Design review of a nanobody against a bacterial coil containing protein

The target was a bacterial coil containing protein with this sequence: MKPTLQDILDDIHAAERELQKYEKKYRVRSDSFYECFMAGLIEDAGNFDFQMWAGYCESKRDLEQLYKELVSTQKLVRERSEAMIADNVVVG

The starting nanobody, numbered sequentially along its chain, was: EVQLVESGGGLVQPGGSLRLSCAASGYIFSINQMGWYRQAPGKGREFVAAILGQFVKLYADSVKGRFTISRDNSKNTVYLQMNSLRAEDTAVYYCAATEEDLLEPDYWGQGTQVTVSS

This is the structural model for those sequences.
Amino acid sequence: MKPTLQDILDDIHAAERELQKYEKKYRVRSDSFYECFMAGLIEDAGNFDFQMWAGYCESKRDLEQLYKELVSTQKLVRERSEAMIADNVVVG
Amino acid sequence: EVQLVESGGGLVQPGGSLRLSCAASGYIFSINQMGWYRQAPGKGREFVAAILGQFVKLYADSVKGRFTISRDNSKNTVYLQMNSLRAEDTAVYYCAATEEDLLEPDYWGQGTQVTVSS
């Protein structure tokens, strides 16, 4: 069960939309919130909103990592399956 | 109108496993979150797990590591795999769909009873 790059990208964007809702509600950027949350600096860390917010942060981080790994894998497979000299497109 | 139908509940021994299914009869756009909630006798309904898309998954602390939520896009069906079940997991489990606030789901199923008893 390997996700496609499009599947992962769609879910990253969906997570970002949820993160923006929390950022607007609490007026704090998600990365800053998450750093404090993981460091134990947030009072009432058991709050449902904070648990969900942190969950979206973690999920997005995991998806970003998976995205990077899949891009690297697909680039390597493409380079092996075609003549690399004939294809000057740089895959990032 | 979204309709949600749960199945898979039953009686199981402590340490056992069950898999719940939730079939959505209406199409829910990818921005809706599907989730599982449960209500034990004499208690309020509590959040168990949610999935946004295929891979963004959230769990209540009490079930993390034991329960897994997943989705089958071809069937618009959400699953809750429950392992290492304990008596405290005994509840009616509800499937729900949420557009905005996970504390206030917009659509609910009828519920399926899970009983963990020795």
């Amino acid at each position: 069960m390997k996700p496609t790059l499009q599947d992962i990208l769609d879910d990253i964007h969906a997570a970002e939309r949820e993160l923006q809702k929390y950022e607007k509600k609490y007026r704090v950027r998600s990365d800053s919130f998450y750093e404090c949350f993981m460091a134990g600096l947030i009072e009432d860390a058991g709050n449902f909103d904070f648990q969900m917010w942190a969950g979206y942060c973690e999920s997005k981080r995991d998806l970003e990592q998976l995205y990077k790994e899949l891009v690297s894998t697909q680039k390597l497979v493409r380079e092996r399956s075609e003549a690399m000299i004939a294809d000057n497109v740089v895959v990032g | 109108e979204v309709q949600l139908v749960e199945s898979g509940g039953g009686l199981v021994q402590p340490g056992g496993s069950l898999r719940l299914s939730c079939a959505a009869s209406g199409y829910i756009f990818s921005i809706n979150q599907m989730g599982w909630y449960r209500q034990a006798p004499g208690k309020g309904r509590e959040f168990v797990a949610a999935i946004l898309g295929q891979f963004v998954k959230l769990y209540a602390d009490s079930v993390k590591g034991r329960f897994t939520i997943s989705r089958d896009n071809s069937k618009n069906t959400v699953y809750l795999q429950m392992n290492s079940l304990r008596a405290e997991d005994t509840a009616v489990y509800y499937c729900a769909a949420t557009e905005e606030d996970l504390l206030e789901p917009d659509y609910w199923g009828q519920g399926t009873q899970v009983t963990v008893s020795s």

All structures and binding effects here are computed estimates that would need confirming by experiment.

Mutant I31P with F55V, versus the starting design, was predicted to bind far worse. Binder I31 in CDR1 had made no consistent contact, whereas F55 in CDR2 had rested against target P3, D7, D11 and L63, with a backbone hydrogen bond to D11. The mutant could not be placed reliably on the target. Losing the ring may have been costly, but proline could also have distorted CDR1.

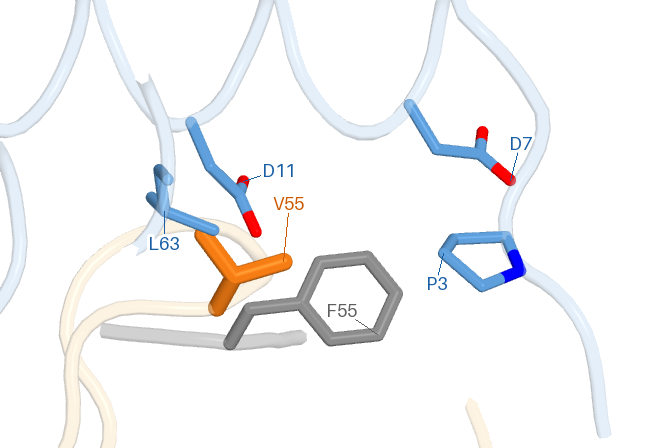
F55V beside target P3, D7, D11 and L63, with the old side chain in gray, the new one in orange and target residues in blue. Only one of the repeated predictions is pictured each time, with dashes for its possible hydrogen bonds; the text goes by what most predictions agree on, which may be fewer bonds.

Benchmarked against the starting design, the F55H mutant ranked higher for predicted binding. Histidine gave up the packing against target P3, D7 and D11 but still touched L63, kept the backbone bond and added a hydrogen bond to D11. A ring able to donate a hydrogen bond plausibly suited this acidic spot. F55H was carried forward.

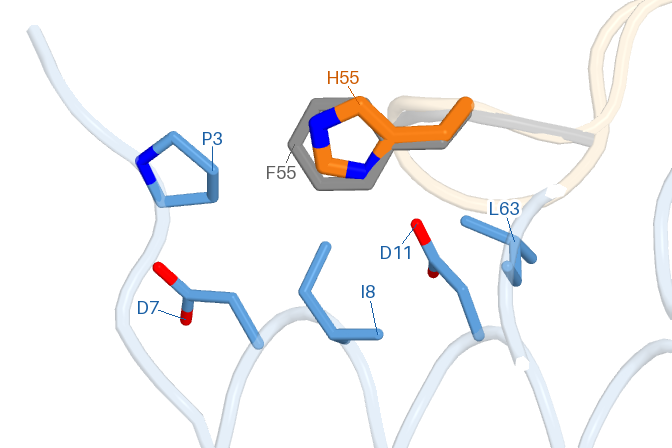
F55H beside target P3, D7, I8, D11 and L63.

L52Q, as modelled, was probably a much worse binder than the best design so far. Binder L52 in CDR2 had sat against target A14, and glutamine instead hydrogen-bonded to target Y56. The polar bond apparently did not repay the lost nonpolar contact, perhaps because an amide is costly to remove from water.

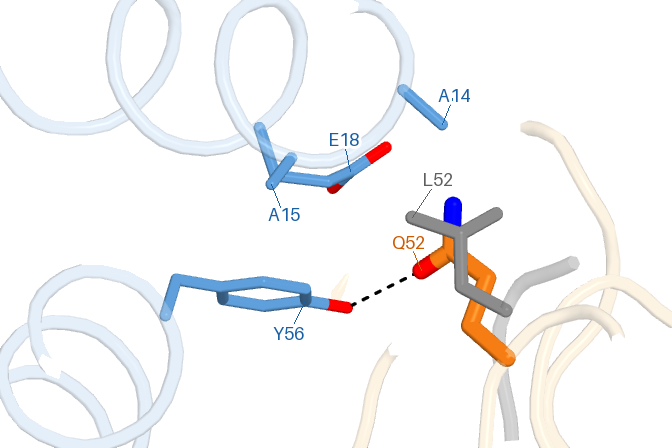
L52Q beside target A14, A15, E18 and Y56.

Mutant V56I with L103E, versus the best design so far, came out far worse in the prediction. Binder V56 had touched target D11, Y56 and S59, while L103 in CDR3 had leaned on target F48. No dependable pose emerged, so the contacts could not separate the added bulk from the added charge.

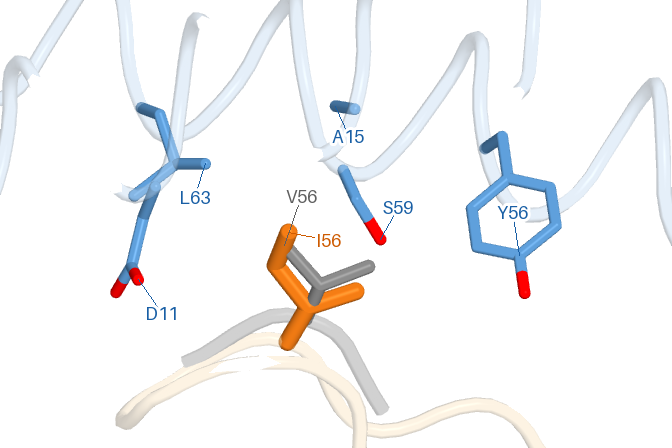
V56I beside target D11, A15, Y56, S59 and L63.

Compared with the best design so far, the L52Y and L102F mutant ranked far lower for predicted binding. Binder L52 had met target A14, and binder L102 had covered target F48 and M52. With both leucines replaced, the binding mode was uncertain. Either rigid ring may have been too large for its site.

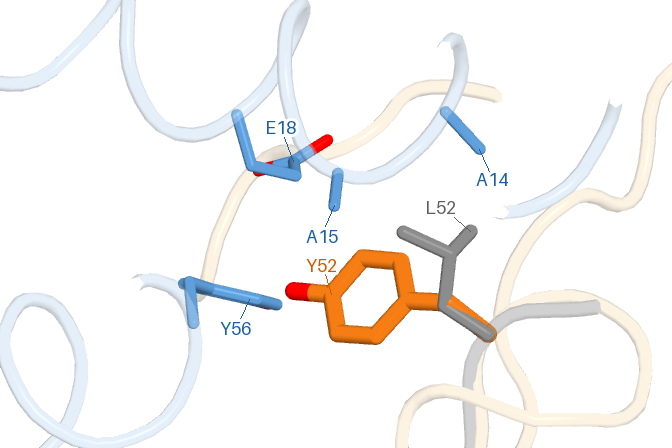
L52Y beside target A14, A15, E18 and Y56.

L103E alone was predicted to be, in all likelihood, a much worse binder. Glutamate left target F48 and formed a salt bridge with target K25, but also lay near the like charge of target D49. The neighbouring binder residue L102 lost its hold on target F48 and M52. The salt bridge seemed a poor exchange for this hydrophobic patch.

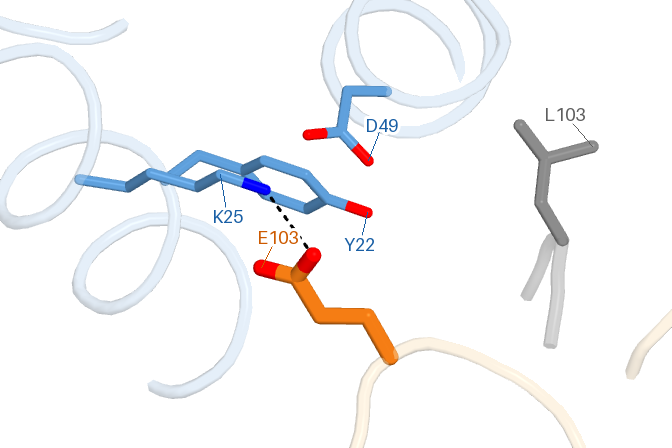
L103E beside target Y22, K25 and D49.

For mutant L58F versus the best design so far, the computed result was far worse. Binder L58 in CDR2 had fitted against target M52, G55 and Y56, and phenylalanine yielded no trustworthy pose. Packing over a glycine brings a side chain close to the helix backbone, where there may have been no room for a ring.

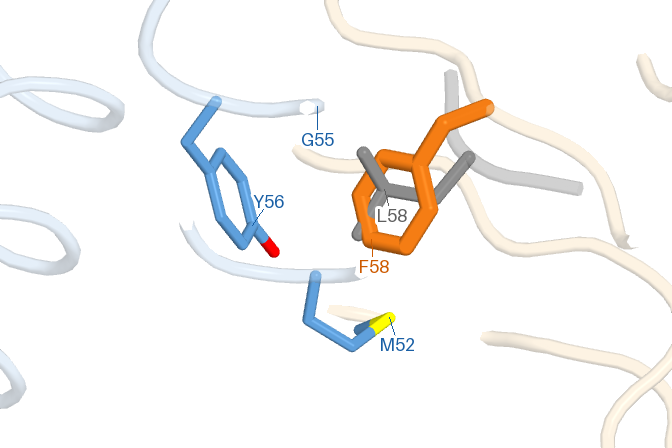
L58F beside target M52, G55 and Y56.

Benchmarked against the best design so far, the V56I and L102M mutant ranked much lower for predicted binding. Isoleucine kept valine's contacts and added target A14, A15 and L63, but methionine lost target F48 and only grazed M52. Binder H55 also lost its extra hydrogen bond to target D11, although contacts appeared at target E18 and K21. The thinner CDR3 packing was a plausible cause, but it was not isolated.

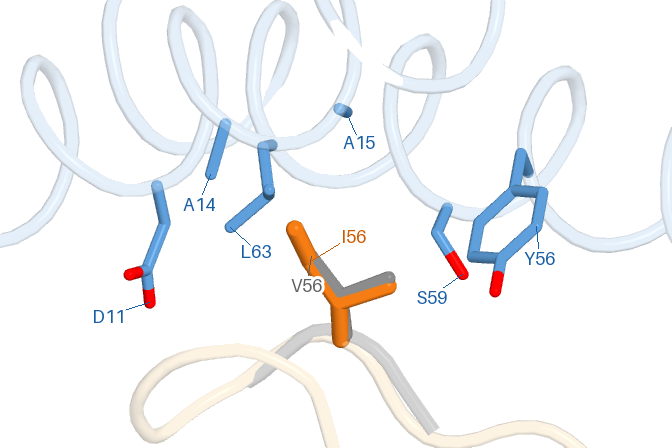
V56I beside target D11, A14, A15, Y56, S59 and L63.

H55Y with V56I was probably a better binder, according to the prediction. Tyrosine lacked histidine's extra hydrogen bond but restored packing against target P3, D7 and D11, keeping the L63 contact and the backbone bond. Isoleucine extended valine's reach to target A15 and L63. Together they appeared to fill the surface under CDR2 more fully, and both were carried forward. This also cast suspicion on the earlier partners of V56I.

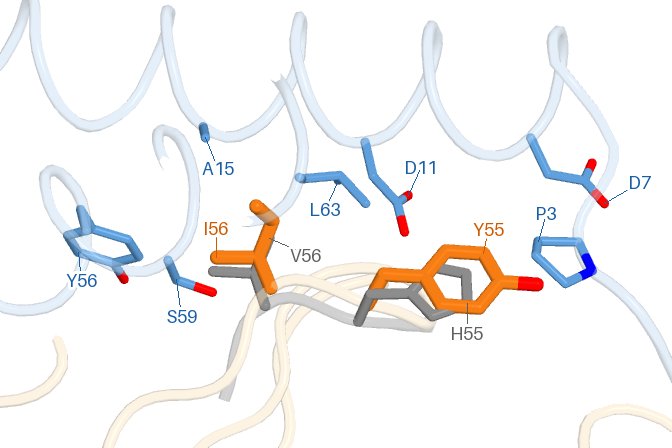
V56I and H55Y beside target P3, D7, D11, A15, Y56, S59 and L63.

Mutant L52G with L102N, versus this updated design, was predicted to be far worse. Glycine had no side chain to offer target A14, and asparagine exchanged packing on target F48 and M52 for a backbone hydrogen bond to K21. The nanobody shifted, gaining contacts elsewhere but loosening CDR2 at target S59 and L63. Either leucine may have been holding it in position.

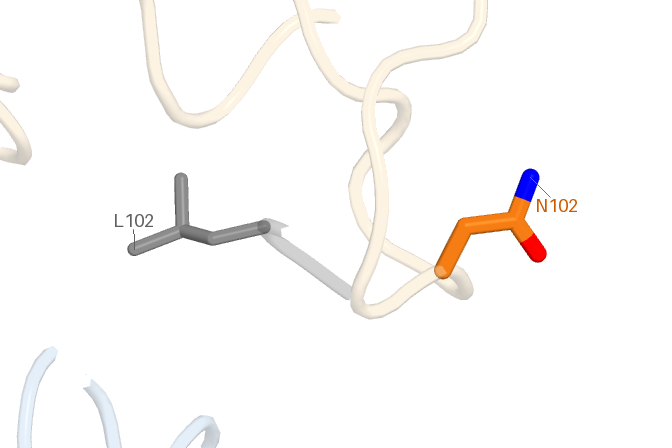
Close-up of the binder substitution L102N.

Set against the best design so far, the E99F and L103V mutant ranked far lower for modelled binding. Binder position 99 only brushed target K21 with either side chain. Valine at 103 sat against target K21 and Y22 instead of F48, and in the altered pose the binder's framework residue F47 also came off F48. This pointed toward the shorter side chain at 103, without clearing E99F.

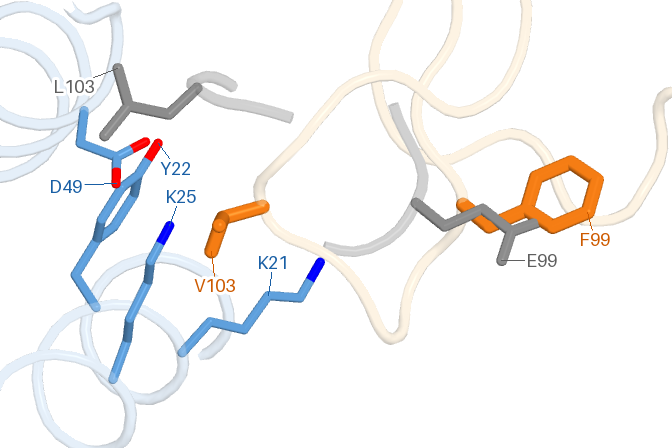
L103V and E99F beside target K21, Y22, K25 and D49.

L103E, now in the binder carrying Y55 and I56, was again probably much worse for predicted binding. Glutamate once more traded target F48 for a salt bridge to K25. Despite some new contacts, binder E100 lost its salt bridge to target K21, and binder Y55 and K57 let go of target L63 and S59, respectively. Loss of the F48 contact was common to both backgrounds and likely mattered.

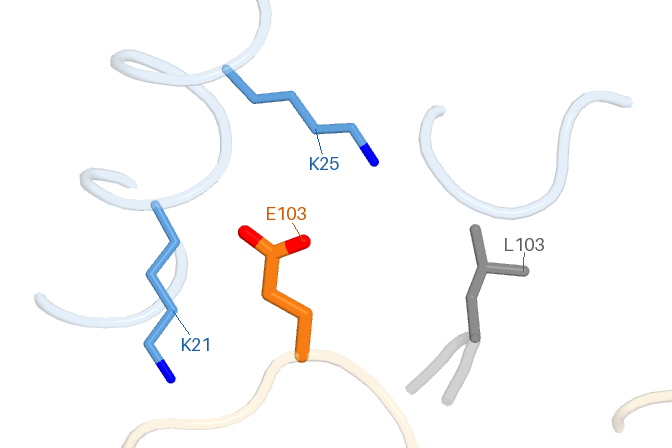
L103E beside target K21 and K25.

For mutant Y55E with L58Y versus the best design so far, the prediction was far worse. Binder Y55 had spanned target P3, D7, D11 and L63, and binder L58 had lain on target G55 and Y56. No reliable complex was obtained. Glutamate may have been repelled by the two aspartates, while tyrosine at 58 may have been too bulky, as suspected for phenylalanine.

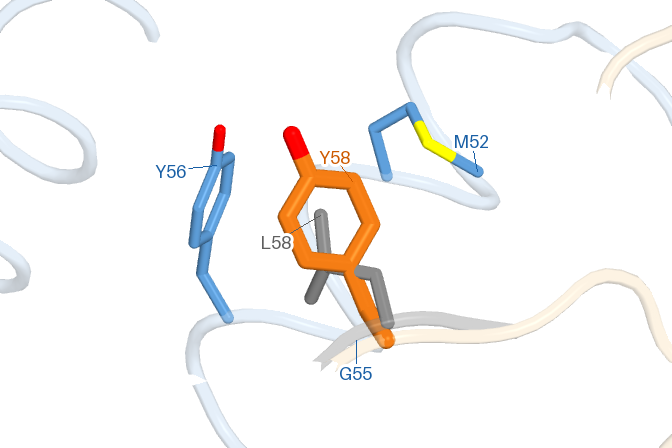
L58Y beside target M52, G55 and Y56.

Benchmarked against the best design so far, the I56E and K57T mutant ranked far lower for expected binding. Binder I56 had nestled among target D11, A15, Y56, S59 and L63, and binder K57 had made a backbone hydrogen bond to S59. The mutant's placement was unresolved. Burying a carboxylate next to target D11 seemed the likelier problem, since a backbone bond need not depend on lysine.

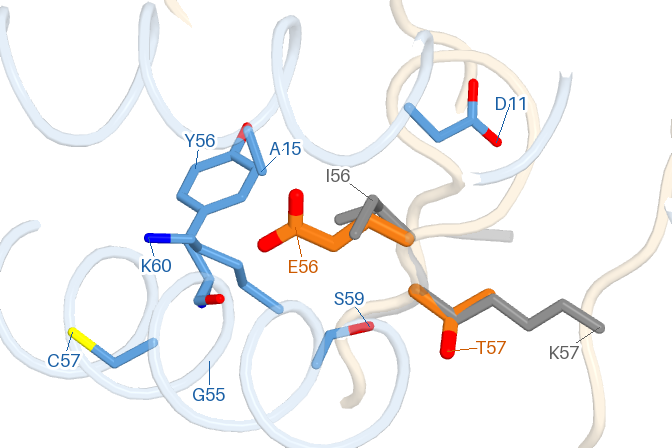
I56E and K57T beside target D11, A15, Y56, S59 and K60.

Y55R with L102V, as computed, was probably a much weaker binder. Arginine touched target D7 and formed a salt bridge with D11, but lost P3, L63 and the backbone bond. Valine withdrew from target F48 and M52 and scarcely reached K21. The nanobody moved, and binder Q54 and K57 lost their backbone bonds too. Charge pairing apparently could not offset the combined losses.

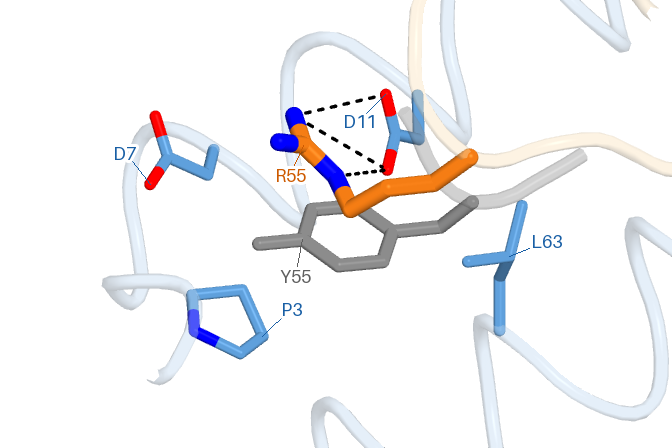
Y55R beside target P3, D7, D11 and L63.

Mutant Y55F with E100Y, versus the best design so far, was predicted to be about equivalent. Phenylalanine retained tyrosine's contacts and added target I8, while binder position 100 swapped its salt bridge with target K21 for a backbone hydrogen bond. Other hydrogen bonds formed to target D7 and K21, and the one from binder K57 to target S59 disappeared. The substitutions were either each tolerated or offset one another, and neither was kept.

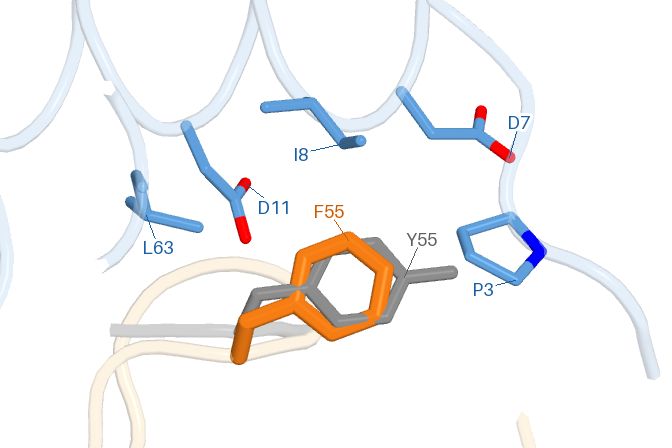
Y55F beside target P3, D7, I8, D11 and L63.

Compared with the best design so far, the K57T and L103R mutant ranked higher for predicted binding. Threonine preserved the backbone bond to target S59, and adjacent binder I56 gained contact with target K60. Arginine stayed against target F48 and added a salt bridge to D49. Its long side chain plausibly did leucine's job while supplying a complementary charge, though neither substitution was tested alone. Both were kept.

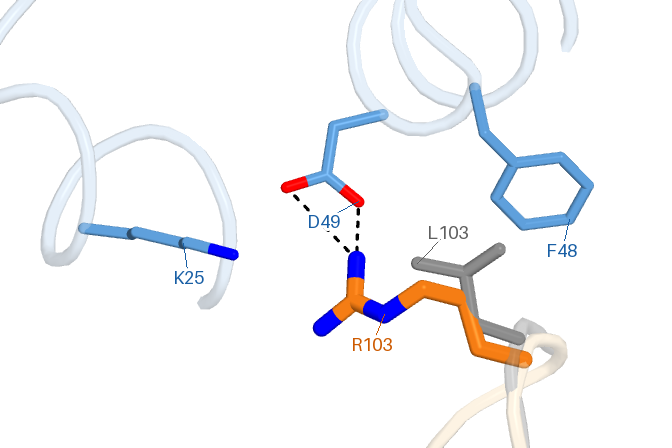
L103R beside target K25, F48 and D49.

The best design overall carried F55Y, V56I, K57T and L103R. It ranked far above the start for predicted binding, with a confidently modelled interface, and had this sequence: EVQLVESGGGLVQPGGSLRLSCAASGYIFSINQMGWYRQAPGKGREFVAAILGQYITLYADSVKGRFTISRDNSKNTVYLQMNSLRAEDTAVYYCAATEEDLREPDYWGQGTQVTVSS

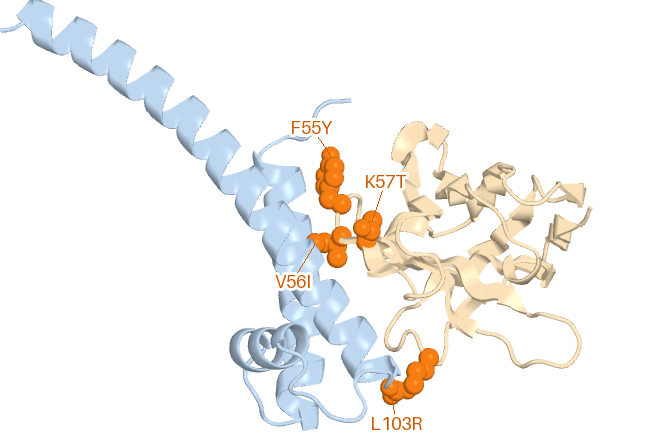
The whole final complex, with the target in pale blue, the binder in pale orange and side chains that differ from the start as orange spheres.

The predictions favored a binder that fitted CDR2 closely onto the target's helices. Binder position 55 did best with a ring near target D11 and L63: histidine beat phenylalanine directly, and tyrosine succeeded alongside isoleucine at 56, which reached target A15, Y56 and L63. Leucine was preferred at binder 52, over target A14, and at binder 58, over target G55 and Y56. Backbone hydrogen bonds from binder Q54, Y55 and T57 tied the loop to target D11 and S59, while binder Q33 hydrogen-bonded to target Y56.

They also favored keeping target F48 and M52 covered by binder F47 and L102, with a side chain at 103 that stayed on F48, either leucine or an arginine that also paired with target D49. The salt bridge from binder E100 to target K21 looked replaceable, on the evidence of a paired substitution. The clearest things to avoid in the binder were glutamine at 52, phenylalanine at 58 and glutamate at 103. Non-aromatic residues at 55, glutamate at 56 and every replacement tried at 102 also fared badly, though only in double mutants. In general, the predictions rewarded new polar contacts only when the hydrophobic packing at binder 52, 58, 102 and 103 survived.